The target is HMPREF9625_00433, a UPF0102 protein from Lachnospiraceae, or possibly one domain of it. The site combines a helical surface with neighbouring strands and loops, and the binder is a 121-residue nanobody.

Target sequence: MQSNKAKNTHLLGEKYENMAVEYLEAMGYSILERNARFHHLETDIIARDGEYLCFIEVKGRKSGSLSSPYEAVSPKKIRFLRTMAEGYLVKQHLSLYDTLCRFDVLCILGEEIELIKNAF

Starting binder: QWQLVESGGGLVQAGGSLRLSCTASGFTFEDYTMGWYRQTAGNEREWVAWISVDDYPFYADSVKGRFTISRDNAKNTVYLQMNSLKPEDTAVYYCAAWNIFQTARGKEVYWGQGTPVTVSS

Modelled complex:
Amino acid sequence: MQSNKAKNTHLLGEKYENMAVEYLEAMGYSILERNARFHHLETDIIARDGEYLCFIEVKGRKSGSLSSPYEAVSPKKIRFLRTMAEGYLVKQHLSLYDTLCRFDVLCILGEEIELIKNAF
Amino acid sequence: QWQLVESGGGLVQAGGSLRLSCTASGFTFEDYTMGWYRQTAGNEREWVAWISVDDYPFYADSVKGRFTISRDNAKNTVYLQMNSLKPEDTAVYYCAAWNIFQTARGKEVYWGQGTPVTVSS
């Protein structure tokens, strides 16, 4: 049975997302969506930072984890995020020319948070 | 310097079809979303369709089911297949290229010169 492992993974991911939202709001972001989906593509948070519409990936790890939250976003993921942003503009009836889009990454290692604006 | 060159426009009867082509040079084509816009006299350019770097197409409601956008990265070319044409589709059609995450203030949108399409009743 793997239900406890799946439950713990869900709770841990929800913890990091909640930390990210609180941090982003403290930094002046306005949260628009969490766990946004377009077909099989997903972005963790969509938010406004001033005039920018931001697509934000949250990368979180516990202190002492074997993996780093700072690893690079793959070229394939970047391409999917571009498609996601375009789909969001269509869905929201937003103008391509009047909408400034940005990709941000929020890295969480234990309790330390680093926001990387315009990550690519 | 970059260049976008449209072709395939012309005069066609209502109900007919046209295929527009736009060939790009001077930038890394596969990194750009490609699209088509159209414009009638005295009006702003109207979005028609665009196709993402992953070949995912998006269409304005007015052309869904009639127009098909596609791209061929090996030929640096985007196509617009226009079927079941109506007089309301009469416009100058412009090819555009952009990268949605690099467009601070929209200044990296590349435009073609336009190709006129006339659909007679």
């Amino acid at each position: 049975m793997q239900s406890n492992k799946a439950k713990n993974t869900h709770l841990l991911g929800e913890k990091y997302e909640n930390m990210a939202v609180e941090y982003l709001e403290a930094m002046g972001y306005s949260i628009l969506e969490r766990n946004a989906r377009f077909h099989h593509l997903e972005t963790d948070i969509i938010a406004r930072d001033g005039e920018y519409l931001c697509f934000i990936e949250v990368k979180g790890r516990k202190s002492g984890s074997l993996s780093s939250p700072y690893e690079a976003v793959s070229p394939k993921k970047i391409r999917f995020l571009r498609t996601m942003a375009e789909g969001y503009l269509v869905k929201q009836h937003l103008s391509l020319y009047d909408t400034l889009c940005r990709f941000d990454v929020l890295c969480i290692l234990g309790e330390e948070i680093e926001l990387i604006k315009n990550a690519f | 310097q970059w260049q976008l060159v449209e072709s395939g426009g012309g005069l066609v009867q209502a109900g007919g079809s046209l295929r527009l082509s736009c060939t790009a040079s001077g930038f890394t084509f596969e990194d750009y979303t490609m699209g088509w816009y159209r414009q009638t006299a005295g009006n702003e350019r109207e979005w028609v369709a665009w196709i993402s770097v992953d070949d995912y197409p998006f269409y304005a409601d007015s052309v869904k089911g009639r127009f098909t956008i596609s791209r061929d990265n090996a030929k640096n070319t985007v196509y617009l297949q226009m079927n079941s044409l109506k007089p309301e589709d009469t416009a100058v059609y412009y090819c555009a290229a952009w990268n949605i995450f690099q467009t601070a203030r929209g200044k990296e949108v590349y435009w073609g010169q336009g190709t006129p399409v006339t659909v007679s009743s």

Every structure and outcome here is computed, with no measured affinity behind it. Residues are numbered sequentially along each chain, not by an antibody scheme. Each design alters the binder and is compared with the current lead, initially the starting sequence.

## Design 1

Suppose Phe58Trp were introduced into the binder. What would happen to its binding?

Prediction: It would probably weaken. Phe58, in CDR2, rests against target Phe38, Glu86, Gly87 and Val90. Tryptophan yields no reliable model of the complex, perhaps because its larger ring does not fit.

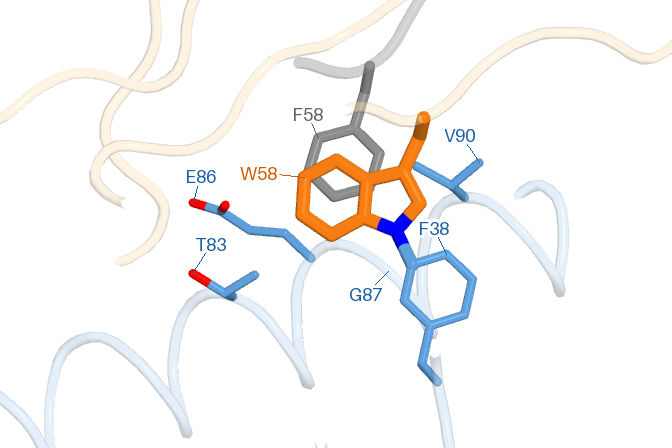
Phe58Trp, old side chain gray and new orange, with target residues including Phe38 and Val90 in blue. In every panel, a dashed line is a polar contact in that particular model; only those that persist from model to model count as bonds in the text.

## Design 2

Would you expect Asn99Asp to loosen the binder's hold?

Prediction: No, it tightens it. In CDR3, Asn99 only grazes target Arg82, whereas the similarly sized aspartate packs against it and forms a salt bridge. That pairing plausibly outweighs the contacts binder Ile100 and Val109 lose with target Leu96 and Tyr97, respectively. This becomes the current lead.

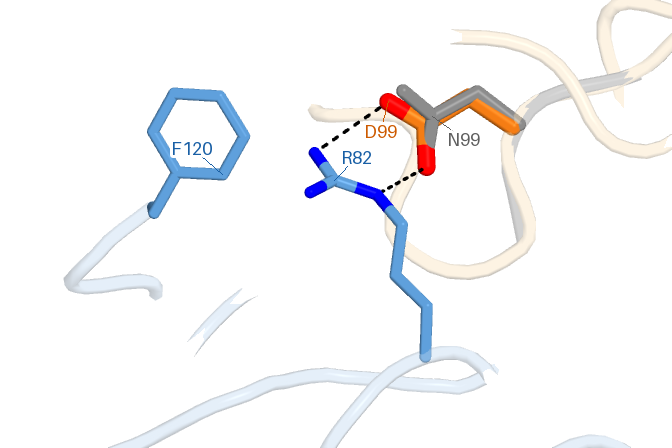
Asn99Asp with target Arg82 and Phe120.

## Design 3

What is the expected effect of Thr33Lys/Asp54Ile on binding?

Prediction: It should diminish greatly. Thr33 in CDR1 hydrogen-bonds to target Glu86. Asp54 in CDR2 forms a salt bridge with target Arg79, touches Phe80 and hydrogen-bonds to Thr83. The variant cannot be placed with confidence, and this design alone cannot tell us which substitution is responsible.

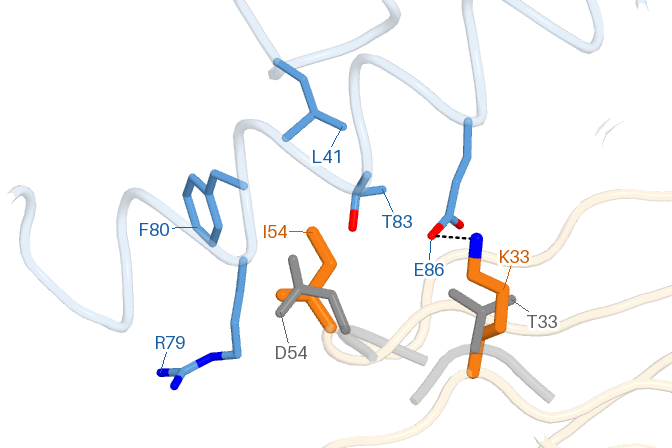
Thr33Lys/Asp54Ile with target Arg79, Phe80, Thr83 and Glu86.

## Design 4

Suppose the binder carried Thr103Gln. What would happen?

Prediction: Probably little change in binding. This CDR3 threonine has no lasting contact, and the longer glutamine merely brushes target Leu96 and Leu100. Threonine stays.

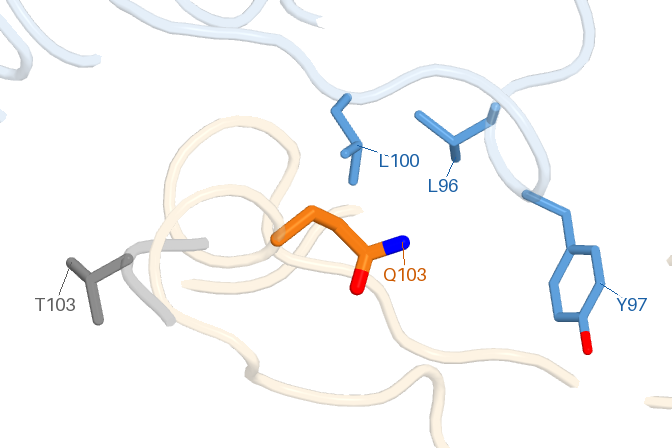
Thr103Gln with target Leu96, Tyr97 and Leu100, the old binder overlaid on the new pose.

## Design 5

Would you expect Asp99Leu to loosen the hold?

Prediction: Yes, considerably. Leucine has no charge to sustain the CDR3 salt bridge to target Arg82. That loss is a likely cause, although there is no dependable pose to inspect.

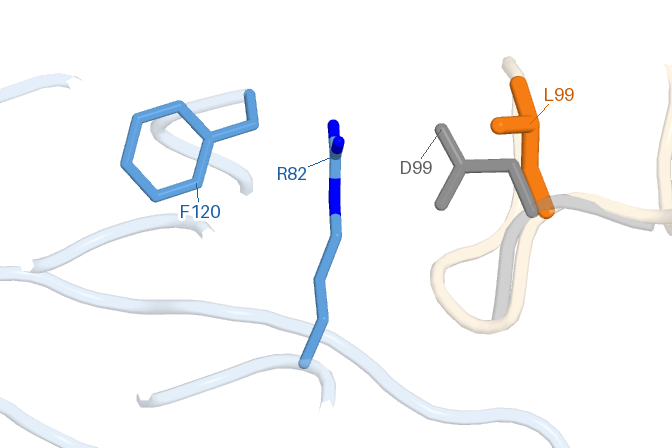
Asp99Leu with target Arg82 and Phe120.

## Design 6

In short, what should Asp99Lys do to binding?

Prediction: Diminish it sharply. Lysine puts a positive charge where aspartate pairs with target Arg82, and no convincing complex emerges. Aspartate outperforms asparagine, leucine and lysine, suggesting that negative charge is what matters here.

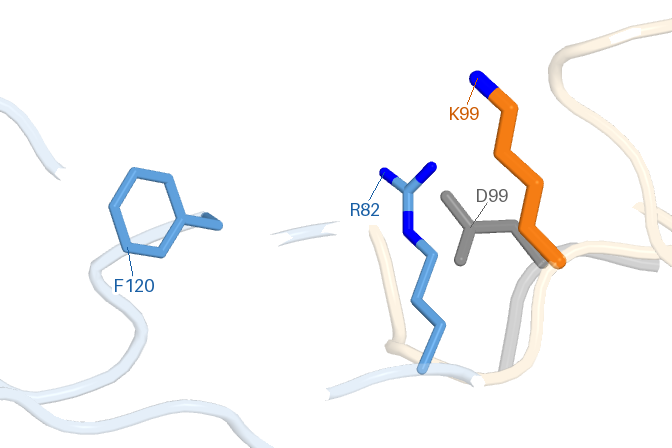
Asp99Lys with target Arg82 and Phe120.

## Design 7

Suppose Phe58Tyr were introduced. How would binding respond?

Prediction: It would probably weaken a great deal. Tyrosine adds only a hydroxyl to the CDR2 ring lying against target Phe38, Gly87 and Val90, yet the binder's placement becomes uncertain. A polar group may be hard to bury there.

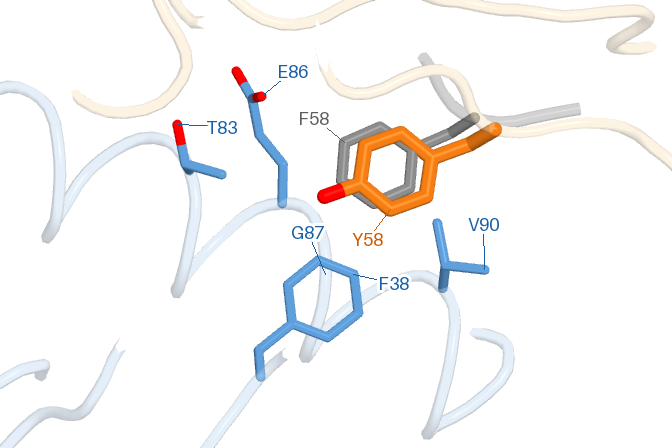
Phe58Tyr with target Phe38, Gly87 and Val90.

## Design 8

Would you expect Ile100Met to loosen the binder's grip?

Prediction: Yes, it loosens. Ile100 in CDR3 touches target Arg82, Ala85, Glu86, Leu89 and Cys101, and methionine gives up the first two. Its binder neighbour Phe101 also loses target Phe55, Leu81 and Ala85. Gains elsewhere, including binder Tyr37 against target Leu96, do not compensate. Branched isoleucine may seat the loop better than flexible methionine.

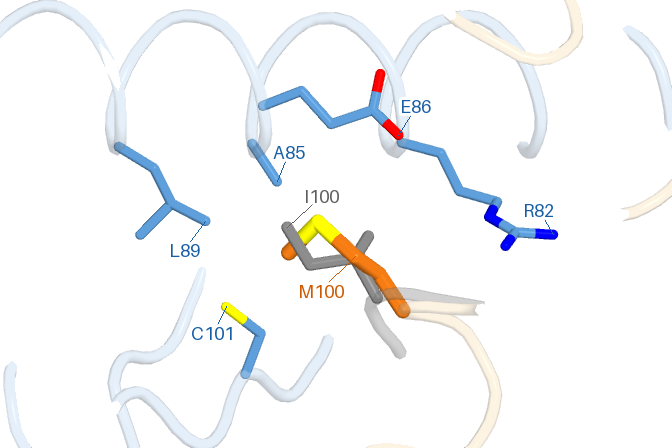
Ile100Met with target Arg82, Ala85, Glu86, Leu89 and Cys101.

## Design 9

What effect on binding is expected from Phe58Ser?

Prediction: A large decrease. Small, polar serine presumably cannot replace the CDR2 ring's packing against target Phe38 and Val90, though the variant has no trustworthy pose.

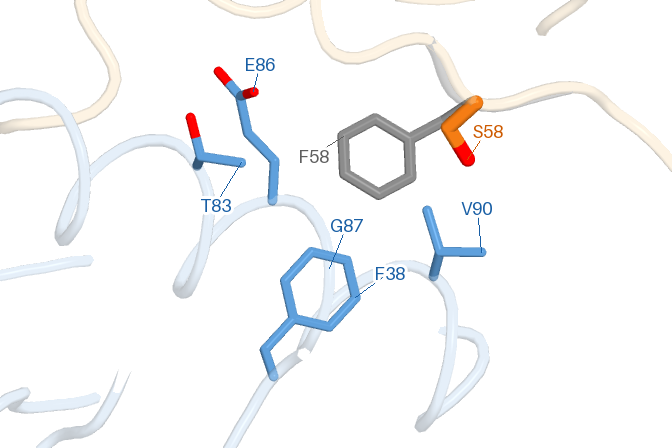
Phe58Ser overlaid on the earlier pose, with target Phe38, Gly87 and Val90.

## Design 10

Suppose Trp98Phe/Gln102Asp were introduced into CDR3. What would happen to binding?

Prediction: It would likely improve. The smaller ring at 98 still meets target Leu96, and neither residue at 102 makes a stable contact. Elsewhere, binder Lys107 gains a hydrogen bond to the backbone of target Thr99, while target Thr83 gains packing from binder Phe58 and loses its bond to binder Asp54. The benefit may be indirect, and neither substitution can claim it alone. Both enter the current lead.

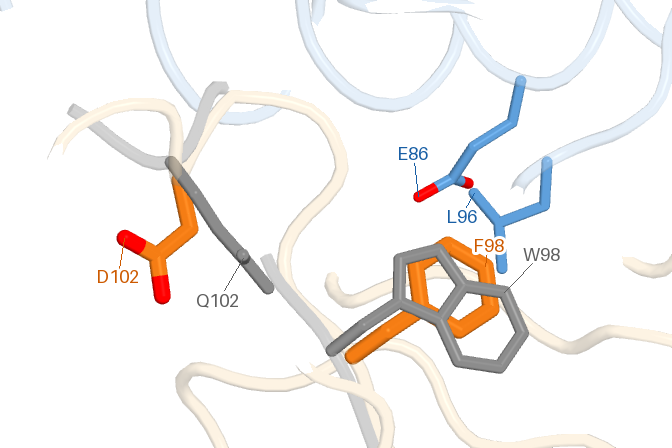
Trp98Phe/Gln102Asp with target Glu86 and Leu96.

## Design 11

Would you expect Phe58Ser to loosen this new lead's hold?

Prediction: Yes, severely. Phenylalanine covers target Phe38, Thr83, Glu86, Gly87 and Val90, while serine scarcely reaches the last of these. Binder Ser52 also loses its hydrogen bond to target Thr83, so the ring may help position other parts of CDR2.

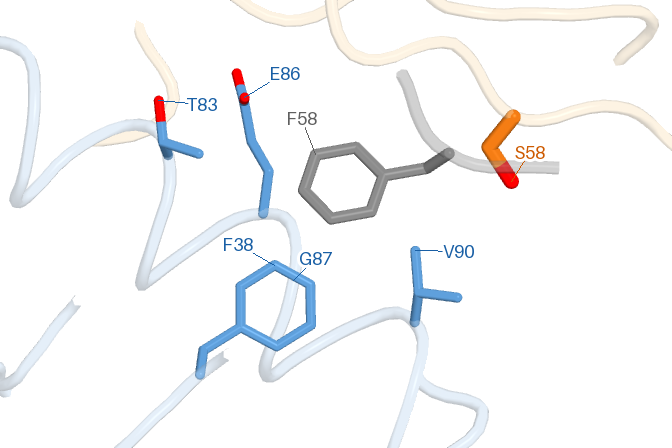
Phe58Ser with target Phe38, Thr83 and Val90.

## Design 12

Briefly, what is the expected effect of Asp54Ile alone?

Prediction: It should enhance binding. This CDR2 position surrenders its salt bridge to target Arg79, but isoleucine still packs there and adds target Phe80 and Thr83. Binder Phe98, Asp99 and Thr103 also gain packing against target Glu86, Arg82 and Leu100, respectively. Nonpolar coverage seems worth more here than charge, and this becomes the current lead.

The result points to Thr33Lys as the problem in design 3, although the rest of the binder has since changed.

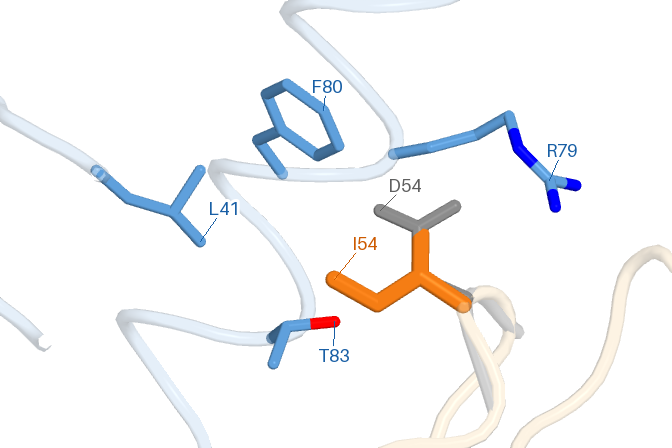
Asp54Ile with target Leu41, Arg79, Phe80 and Thr83.

## Design 13

Suppose the binder took on Phe58Tyr/Phe98Ile. What would follow?

Prediction: Binding would probably weaken. In CDR2, Tyr58 hydrogen-bonds to the backbone of target Thr83 and Gly87 but no longer packs against the former. In CDR3, Ile98 keeps target Leu96 and loses Glu86. Binder Ile100 trades target Arg82 and Cys101 for Leu96, which binder Trp50 releases. The new bonds apparently do not repay the lost packing, but the two substitutions' effects cannot be separated.

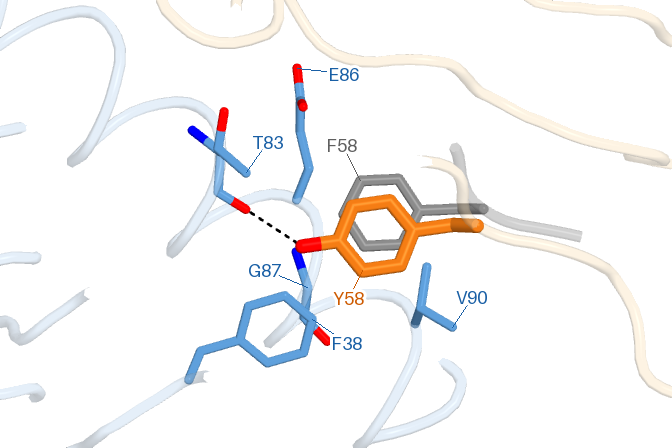
Phe58Tyr with target Phe38, Thr83 and Gly87.

## Design 14

Would you expect Lys107Arg to loosen the hold?

Prediction: No, it is about unchanged. Lys107 in CDR3 hydrogen-bonds to the backbone of target Leu96 and Thr99, whereas arginine only skims target Leu96 and Leu100. Binder Thr103 also loses target Leu100 and Cys101. The contacts do not explain why this costs so little. Lysine stays.

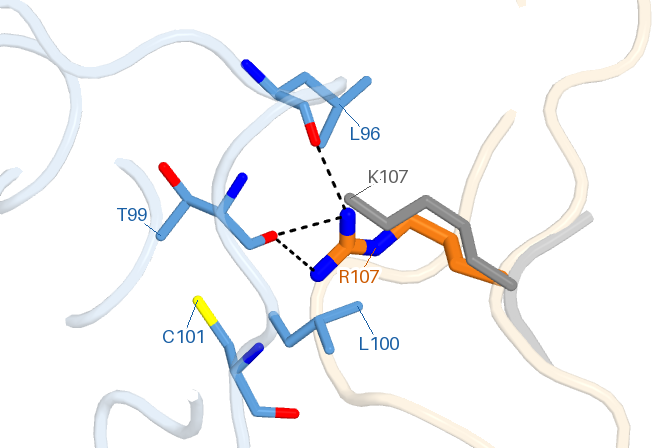
Lys107Arg with target Leu96, Thr99, Leu100 and Cys101.

## Design 15

What is Trp50Lys expected to do to binding?

Prediction: Reduce it greatly. The broad ring of Trp50 in CDR2 spans target Glu86, Val90 and Leu96, and lysine retains only the last. Binder Phe58, Phe98 and Asp99 lose some helix packing too, though Ile100 gains target Leu96. Lysine forms no salt bridge with target Glu86, and its slender chain seems a poor substitute for the ring.

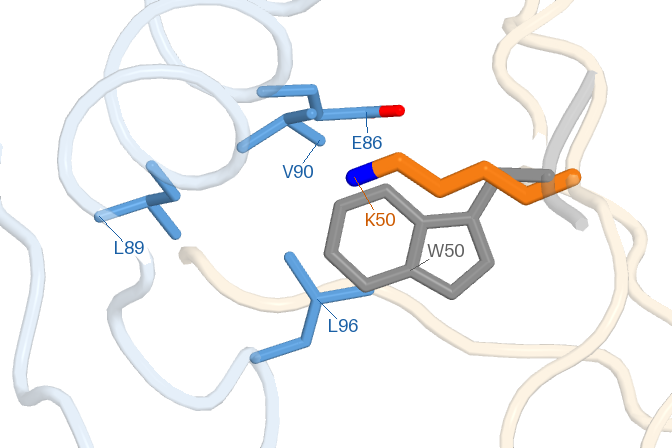
Trp50Lys with target Glu86, Leu89, Val90 and Leu96.

## Design 16

Suppose Gly106Arg were introduced. How would binding change?

Prediction: Probably very little. Neither residue at this CDR3 position engages the target steadily, which may explain why the added bulk is tolerated. Binder Thr103 again loses target Leu100 and Cys101 without evident cost. Glycine stays.

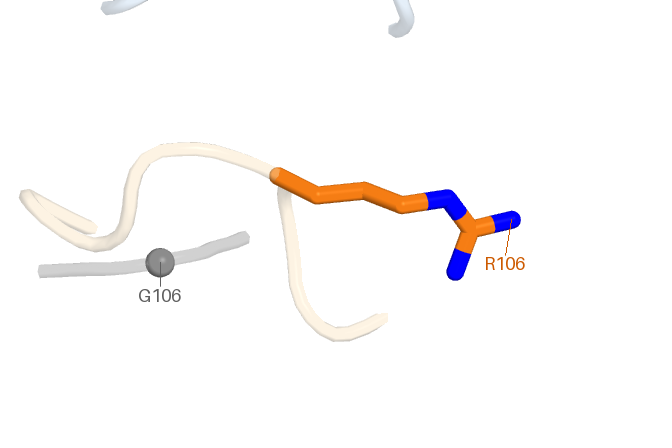
Gly106Arg, the old binder overlaid on the new pose, with no target residue near enough to draw.

## Design 17

Would you expect Pro57Glu to loosen the binder's hold?

Prediction: No, it stays much the same. Neither proline nor glutamate at this CDR2 position keeps contact with the target, and the only loss is binder Phe58's packing against target Thr83. Proline is retained.

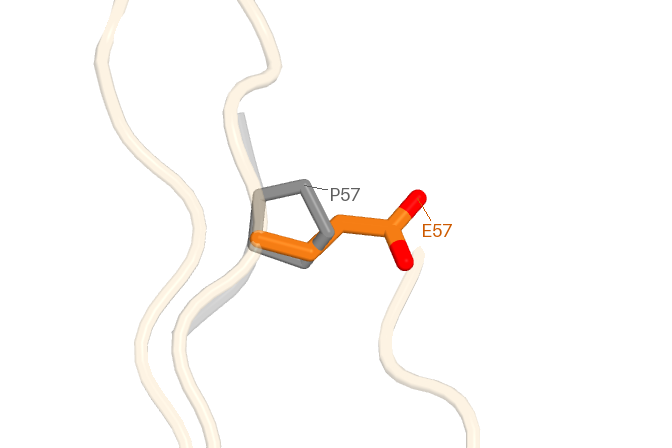
Pro57Glu, with no target residue near enough to draw.

## Design 18

What effect should Ala104Asp have on binding?

Prediction: Essentially none. Ala104 in CDR3 lies against target Tyr52 and Arg102, and aspartate loses both. Binder Phe98 also leaves target Glu86. Meanwhile, binder Asp102 takes over from Thr103 in packing against target Leu100 and bonding to the Cys101 backbone, a rearrangement that may offset the losses. Alanine stays.

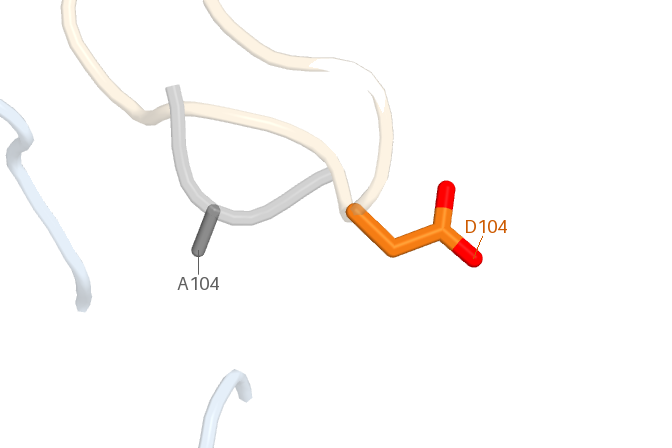
Ala104Asp, the old binder overlaid on the new pose, with no target residue near enough to draw.

## What this target wants

The best design overall is design 12, which carries Asp54Ile/Trp98Phe/Asn99Asp/Gln102Asp. It is predicted to bind far better than the starting nanobody, and its interface is modelled with confidence.

Final binder: QWQLVESGGGLVQAGGSLRLSCTASGFTFEDYTMGWYRQTAGNEREWVAWISVIDYPFYADSVKGRFTISRDNAKNTVYLQMNSLKPEDTAVYYCAAFDIFDTARGKEVYWGQGTPVTVSS

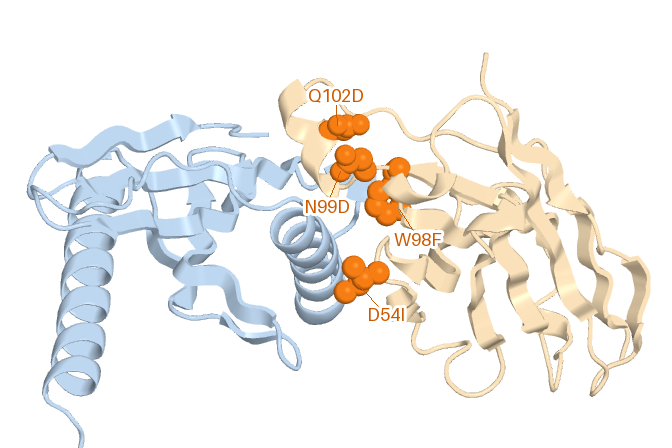
The final complex, target pale blue and binder pale orange, with side chains that differ from the start as orange spheres.

The predictions favor closely fitted nonpolar side chains along the target's helical surface from Arg79 to Val90. In CDR2, that means isoleucine at 54, tryptophan at 50 and phenylalanine at 58. In CDR3, they favor a negative charge at 99, facing target Arg82, and isoleucine at 100. Binder Phe101, never varied, reaches target Phe55, Leu81 and Phe103, while binder Phe98 and Asp102 are supported only as a pair. Binder Thr33, Ser52 and Tyr56 supply hydrogen bonds to target Glu86, Thr83 and His39, respectively.

The predictions disfavor a larger or more polar residue at binder position 58, leucine or lysine at 99, methionine at 100, and lysine at 50 and probably 33, despite the nearby target Glu86. The substitutions tried at 57, 103, 104, 106 and 107 make little difference. Charge pairing is best judged site by site: the models favor a salt bridge at target Arg82, but nonpolar packing beside target Arg79.